Target, a DUF523 domain-containing protein from Treponema: MKNIILLSHCLLNPLSQVRSEKERESMEPLLTWLTKNKIGIIQSACPETEVYGLRRWGHVREQFDNINYRKTCRSMINQKLDEVREYINNGYRLLAVVGIDGSPSCGINFSCSSEDWGGEISSIKDFTKIKNINYPHIPGIYMEELKKIFFENSIKTNFIAYNSRDRVSALIKNLESILEKD

Starting design, a 67-residue minibinder: GNTVEDQVALARKARRRYDASGGKTFTLKDLIASLMQILHDWKHDGATDDELEVVIDEATRIVAEVQ

This is the structural model for those sequences.
Amino acid sequence: MKNIILLSHCLLNPLSQVRSEKERESMEPLLTWLTKNKIGIIQSACPETEVYGLRRWGHVREQFDNINYRKTCRSMINQKLDEVREYINNGYRLLAVVGIDGSPSCGINFSCSSEDWGGEISSIKDFTKIKNINYPHIPGIYMEELKKIFFENSIKTNFIAYNSRDRVSALIKNLESILEKD
Amino acid sequence: GNTVEDQVALARKARRRYDASGGKTFTLKDLIASLMQILHDWKHDGATDDELEVVIDEATRIVAEVQ
């Protein structure tokens, strides 16, 4: 069985992530595992980079829960849907859609949320506002739209996430389990 | 990684970038955003409110000192 994966943009291109002083975990083990198992990679769009650019700072789900951002996400998803369907129509299996938990766009199991977040960054000098961020068990906006579109188009697959708290090895173990269940 | 001391070190690294730039290529807005991102990432990774308070105080002190 020939396999493909729809991989969150920032897992393949970490330079598209929100800028941070923190050194993030290398995705080299994931990429090595994918290559060893001959899994084709379709990279998802990064709506945050496309809409807000590389100079953006951290957002929450509510900032993206608007008509225009959702419409933009749907447009990007439909282009990826066309690519995915070409593989499926030719006998490939879509192993998984891989997100990034905590992301307001790409979260699968949870995303960051706050009702009191936003505005001009220089006006956010009250760092205590970080305490108002929550991680509800809802997907990010891009993944919410992707799940809707995939459901409407009868695409069944696994939705799993990278979570920095569990390290990339936990994601690889999940992928191994899925791959063994063909 | 994930200790209070690690986060304070990251905050001080952001301050050093600001100082080295003279506030020009790494502006006050960049410093504030970077400090907030340090806290956000750490909260995502499981920092408690008590742990966050320590780094919040350091970030607040940094911004006060550069103005």
């Amino acid at each position: 069985m020939k396999n493909i994966i729809l991989l969150s943009h920032c897992l393949l291109n970490p330079l598209s992530q929100v800028r941070s002083e923190k050194e993030r975990e290398s995705m080299e083990p994931l990429l090595t595992w994918l290559t060893k198992n001959k899994i084709g990679i379709i990279q998802s769009a990064c709506p945050e980079t496309e809409v807000y650019g590389l100079r953006r700072w951290g957002h929450v789900r509510e900032q993206f829960d608007n008509i225009n951002y959702r419409k933009t996400c749907r447009s990007m998803i439909n282009q990826k849907l066309d690519e995915v369907r070409e593989y499926i129509n030719n006998g490939y299996r879509l192993l998984a859609v891989v997100g990034i938990d905590g992301s307001p766009s790409c979260g699968i199991n949870f995303s960051c949320s706050s009702e009191d977040w936003g505005g001009e960054i220089s006006s956010i000098k009250d760092f205590t506002k970080i305490k108002n961020i929550n991680y509800p068990h809802i997907p990010g906006i891009y993944m919410e739209e992707l799940k809707k579109i995939f459901f409407e188009n009868s695409i069944k697959t696994n939705f799993i996430a990278y979570n920095s708290r569990d390290r990339v090895s936990a994601l690889i173990k999940n992928l191994e389990s899925i791959l063994e269940k063909d | 990684g994930n200790t209070v001391e690690d986060q304070v070190a990251l905050a001080r690294k952001a301050r050093r970038r600001y100082d080295a730039s003279g506030g020009k290529t790494f502006t006050l807005k960049d410093l504030i955003a970077s400090l907030m991102q340090i806290l956000h990432d750490w909260k995502h990774d499981g920092a408690t409110d008590d742990e966050l308070e320590v780094v919040i105080d350091e970030a607040t002190r940094i911004v006060a000192e550069v103005q």

The site combines a hydrophobic patch on the target (Trp117, Ile121, Phe127, Ile130) with loops carrying Ser20, Glu21, Lys22 and Trp57. The binder's second helix lies across it, flanked by the first and third. All structures here, and all gains, losses and ties, come from computation rather than measurement.

## Step 1: Position 60

Problem: What does T60D do in the binder's third helix?

Solution: Predicted affinity is about the same. Threonine only grazes target Phe127, and aspartate does little more, brushing Phe127 and Lys125. Thr60 stays.

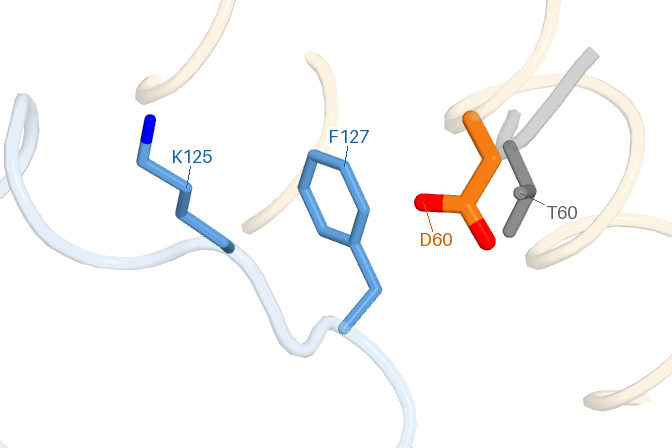
T60D near target Lys125 and Phe127, with the old side chain gray, the new one orange and target residues blue. Here and below, any dashes link polar atoms that lie close in one sampled model; only those that persist from model to model count as bonds in the text.

## Step 2: Positions 29 and 53

Problem: How does K29E+E53Q fare, spanning the second and third helices?

Solution: The pair is predicted to bind more tightly and becomes the best design so far. Position 29 gives up a salt bridge to target Glu120 and contact with Ser122, but keeps Ile121. Position 53 trades its salt bridge to target Lys131 for a hydrogen bond and packing. These contacts do not explain the gain, and neither substitution can be credited alone.

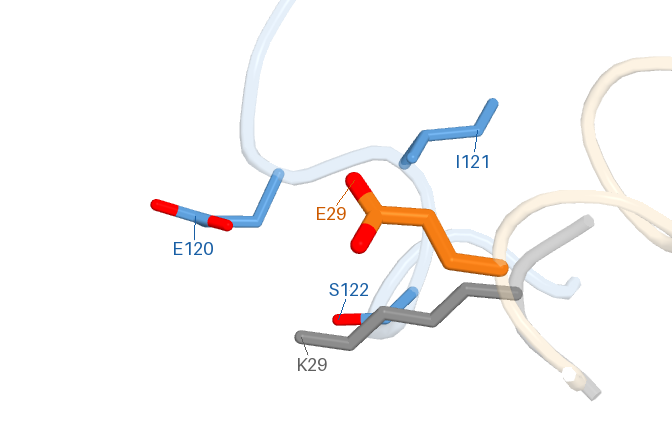
K29E with target Glu120, Ile121 and Ser122.

## Step 3: Position 49

Problem: Does D49M suit the third helix?

Solution: It is expected to hurt and is dropped. Both side chains pack against target Lys131, so the contacts give no clear reason. A long, greasy side chain may fit this polar spot poorly.

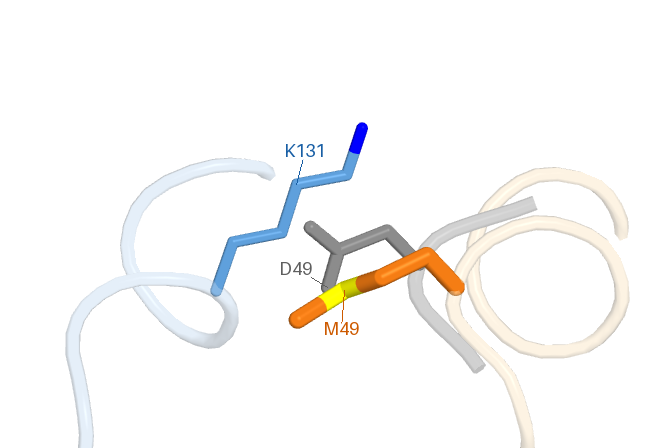
D49M beside target Lys131.

## Step 4: Position 32

Problem: What happens with I32M in the second helix?

Solution: Predicted affinity holds level, so Ile32 remains. Methionine keeps target Ile121 and exchanges Phe127 for Ser122 and Ile124, apparently an even trade.

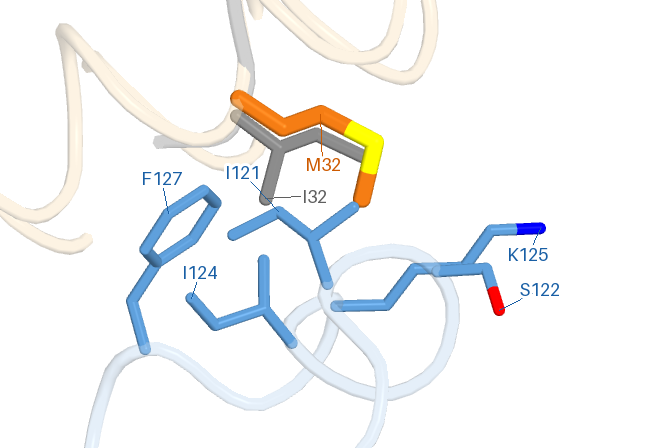
I32M among target Ile121, Ser122, Ile124 and Phe127.

## Step 5: Positions 39 and 45

Problem: How does the second helix take L39K+D45E?

Solution: The design is predicted to bind far more weakly and is discarded. Glu45 preserves the salt bridge to target Lys22. Lys39 still packs on target Phe127 and Ile130, adding a hydrogen bond to the Phe127 backbone. Placing a charge against this hydrophobic patch is plausibly costly, though the pair prevents assigning blame.

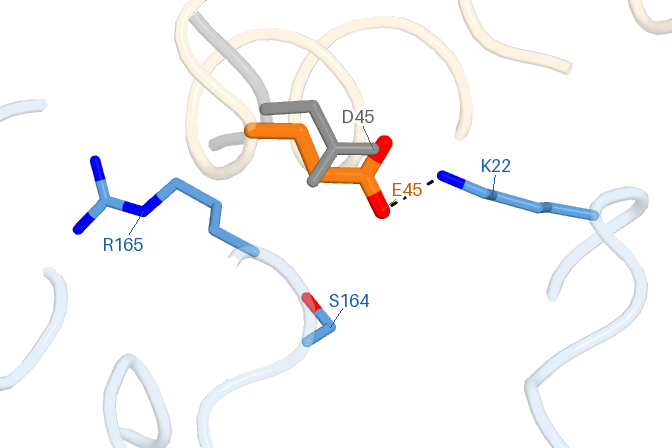
D45E with target Lys22, Ser164 and Arg165.

## Step 6: Position 2

Problem: Does N2G matter, in the binder's opening loop?

Solution: It is expected to be neutral. Neither residue touches the target consistently, and Asn2 stays.

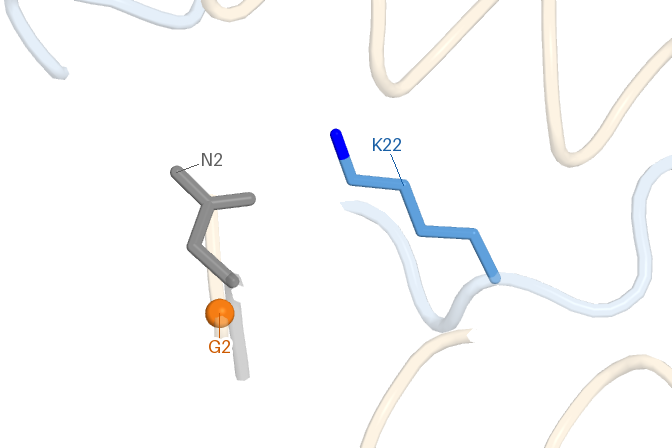
N2G and target Lys22.

## Step 7: Position 29

Problem: What follows from E29Q in the second helix?

Solution: Predicted affinity barely moves, and Glu29 is retained. Both residues rest on target Ile121, suggesting that a negative charge is not essential here.

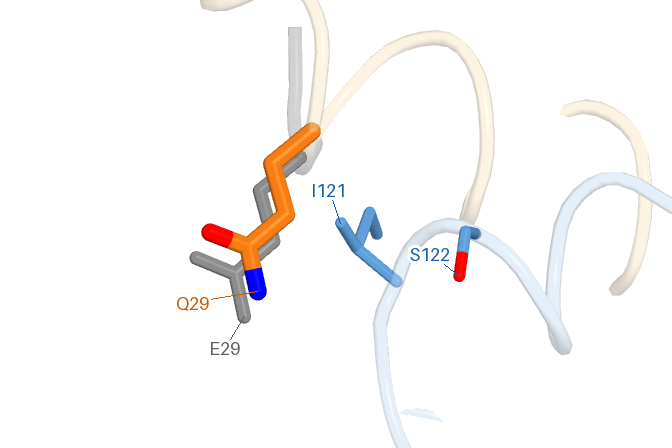
E29Q beside target Ile121 and Ser122.

## Step 8: Positions 26 and 41

Problem: What comes of pairing a loop change with a second-helix change in F26P+D41R?

Solution: Predicted affinity is lower, so neither is kept. Proline loses a faint contact with target Glu21. Arg41 preserves the hydrogen bond to target Ser20, and also packs on Lys22 and bonds to its backbone. Positive charge beside that lysine, or a stiffened loop, could outweigh the added contacts.

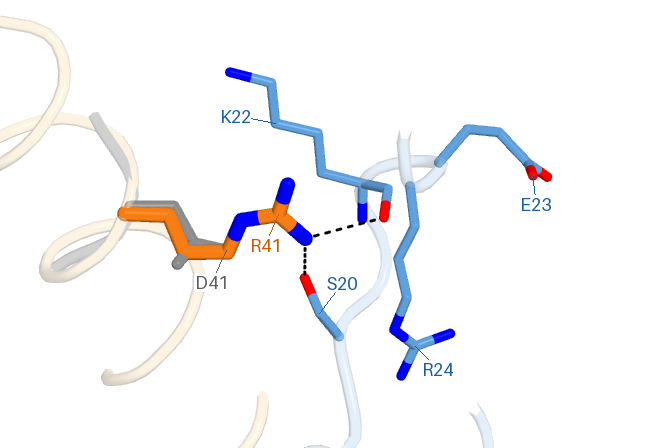
D41R with target Ser20, Lys22, Glu23 and Arg24.

## Step 9: Position 49

Problem: How does D49S fare in the third helix?

Solution: No real change in affinity is predicted, and Asp49 stays. Serine hardly reaches target Lys131, so neither that packing nor the charge seems essential. Methionine's predicted penalty may instead reflect its bulk or hydrophobicity.

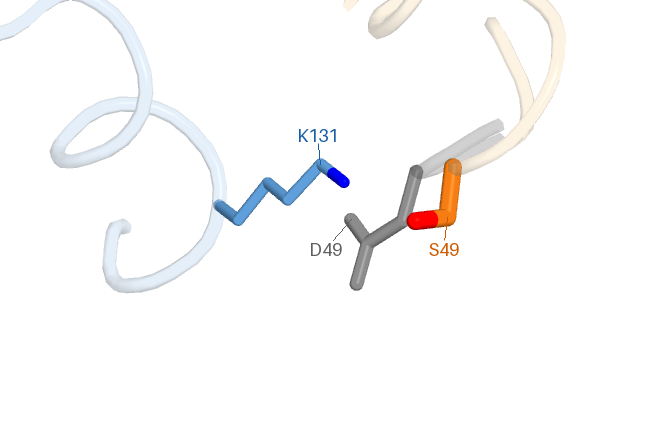
D49S beside target Lys131.

## Step 10: Position 32

Problem: What does I32R do in the second helix?

Solution: It is predicted to bind about as tightly and is not adopted. Arginine keeps target Ile121, loses Phe127 and approaches the like charge of Lys125. Together with the methionine result, this suggests a tolerant position.

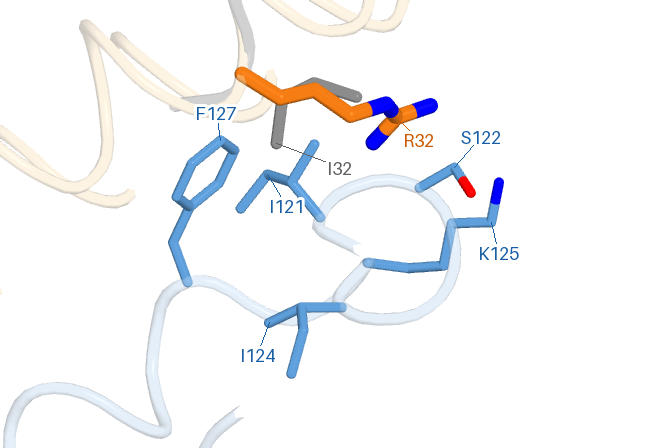
I32R near target Ile121, Lys125 and Phe127.

## Step 11: Position 39

Problem: What is the effect of L39T, also in the second helix?

Solution: It is expected to reduce affinity, so Leu39 stays. Threonine holds target Ile130 but no longer reaches Phe127, and binder His44 loses its hydrogen bond to target Ser164. With the lysine trial, this points to a preference for a sizeable nonpolar side chain.

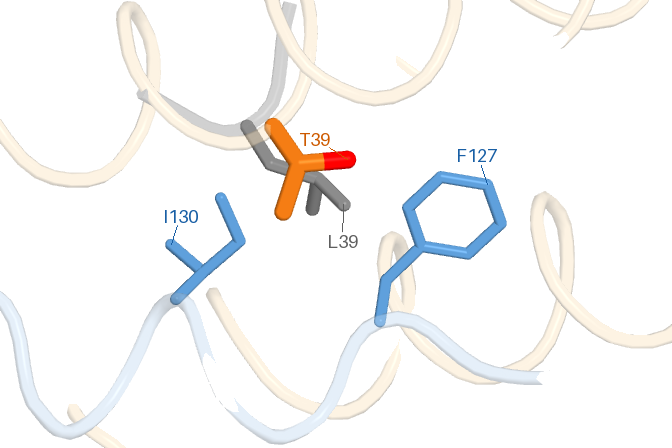
L39T with target Phe127 and Ile130.

## Step 12: Positions 17 and 26

Problem: How does R17Q+F26W affect the first helix and following loop?

Solution: Predicted affinity is essentially unchanged, and the pair is set aside. Gln17 replaces a salt bridge to target Glu21 with a hydrogen bond, while tryptophan, like phenylalanine, merely skims Glu21.

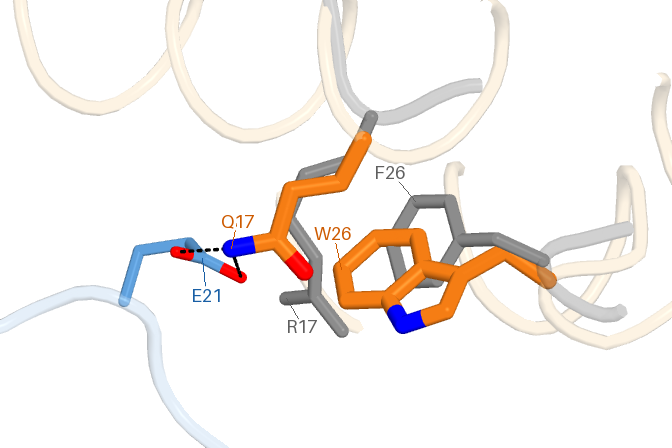
R17Q+F26W around target Glu21.

## Step 13: Position 38

Problem: Does I38K suit the second helix?

Solution: The variant is predicted to bind more weakly and is dropped. Isoleucine packs on target Glu21, whereas lysine makes no lasting contact despite its complementary charge. Binder Leu10 also loses its packing on target Lys22, as do binder Ala14 and Arg17 on Glu21, hinting at a disturbed first helix.

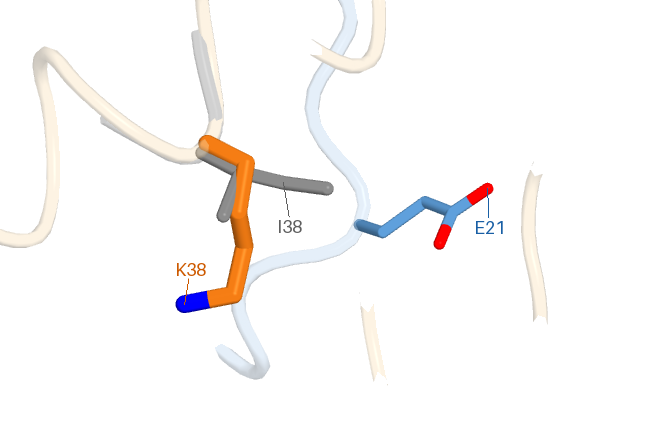
I38K near target Glu21.

## Step 14: Position 63

Problem: What does V63G do late in the third helix?

Solution: Predicted affinity is lower, and Val63 remains. Glycine loses valine's packing on target Phe127, and its flexibility may also destabilize the helix.

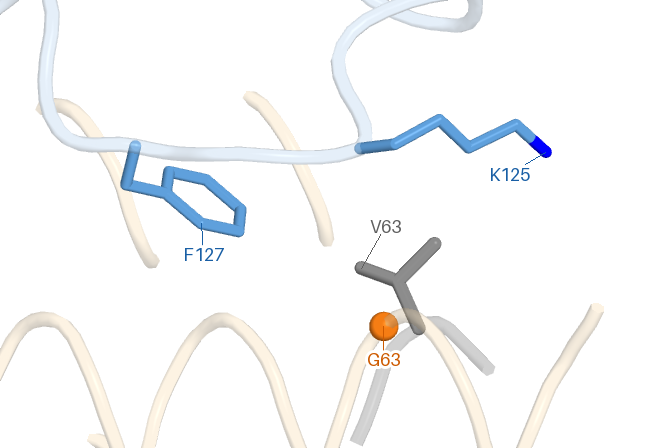
V63G near target Lys125 and Phe127.

## Step 15: Position 40

Problem: How does H40Y fare in the second helix?

Solution: It is expected to enhance affinity and joins the best design so far. Tyrosine keeps histidine's packing on target Cys112, Ile130 and Ile133, though not its hydrogen bond to Tyr135. It also reaches target Gly58 and His59 and hydrogen-bonds to the His59 backbone. The longer aromatic side chain probably fills this space better.

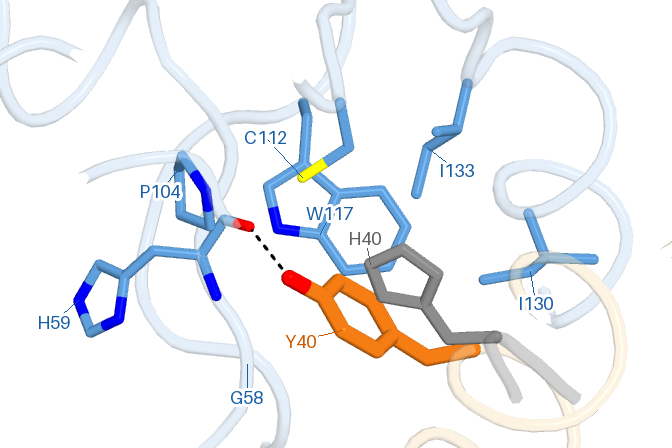
H40Y among target Gly58, His59, Cys112, Ile130 and Ile133.

## Step 16: Position 38

Problem: What happens with I38L in the second helix?

Solution: Predicted affinity is similar, so Ile38 stays. Leucine, like lysine, loses contact with target Glu21. That contact therefore seems dispensable, and nonpolar character may matter more.

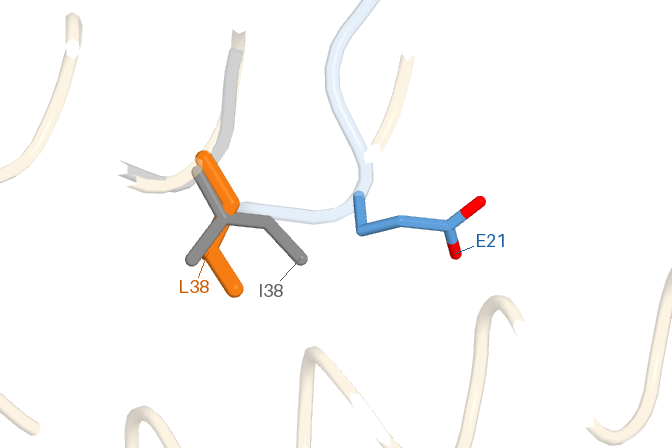
I38L near target Glu21.

## Step 17: Position 36

Problem: What is the effect of M36R, midway along the second helix?

Solution: The design is predicted to bind more tightly and becomes the best design so far. Arginine keeps methionine's packing on target Trp117, Ile124 and Phe127 but releases Ile121 and Ile130. Binder Glu29 and Ile32 regain contact with Ile121. Arginine can interact favorably with aromatic rings, which might contribute, but the contacts alone do not settle the reason.

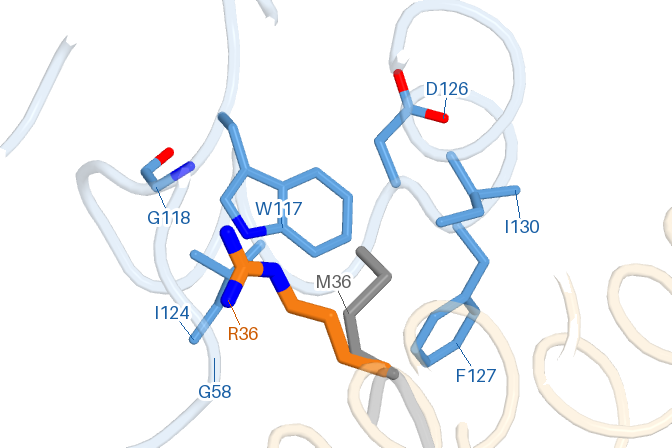
M36R with target Trp117, Ile124, Phe127 and Ile130.

## Step 18: Position 13

Problem: Does K13E matter in the first helix?

Solution: The charge reversal is expected to make little difference. Neither side chain engages the target steadily, and Lys13 stays.

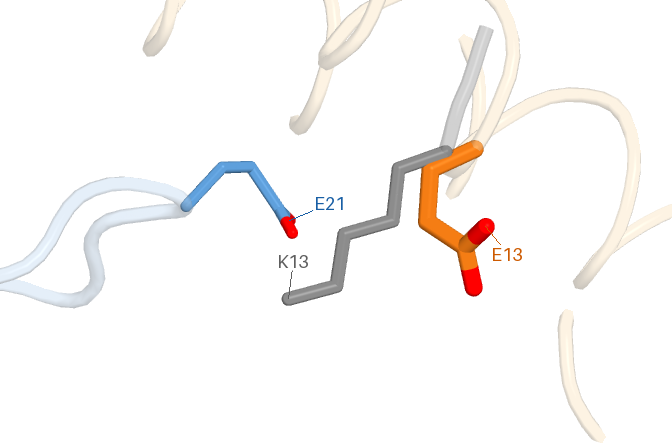
K13E and target Glu21.

## What this target wants

The best design overall carries K29E+M36R+H40Y+E53Q. Its modelled interface is confident, and its predicted affinity is far higher than at the start.

Final sequence: GNTVEDQVALARKARRRYDASGGKTFTLEDLIASLRQILYDWKHDGATDDELQVVIDEATRIVAEVQ

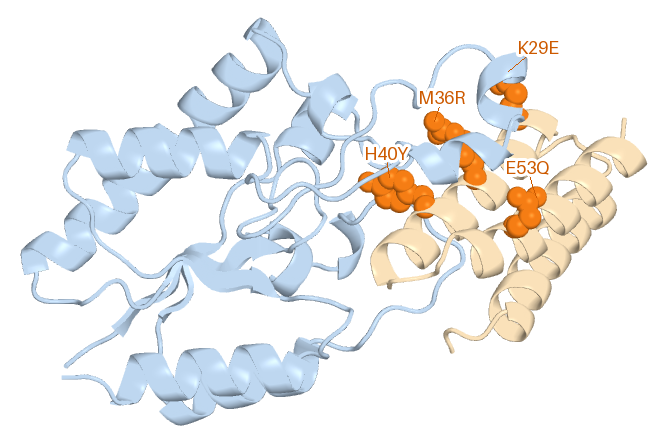
The final complex, target pale blue and binder pale orange, with side chains that differ from the start as orange spheres.

The predictions favor nonpolar cover for target Phe127 and Ile130. Binder Leu39 and Ile56 contact both, while Leu35 and Val63 add to the packing on Phe127. They also favor tyrosine at binder position 40, reaching the target's His59 backbone, and arginine at 36, against target Trp117 and Phe127. Glu29 and Gln53 are favored as a pair.

Polar contacts complete the modelled interface. Binder Gln37, Lys43 and His44 hydrogen-bond to the target backbone, though none was varied. Binder Asp41 bonds to target Ser20, and binder Asp45 pairs with target Lys22.

Binder positions 2, 13, 32 and 60 tolerate the substitutions tried. The predictions argue against threonine at 39, lysine at 38, methionine at 49 and glycine at 63, and against the pairs F26P+D41R and especially L39K+D45E.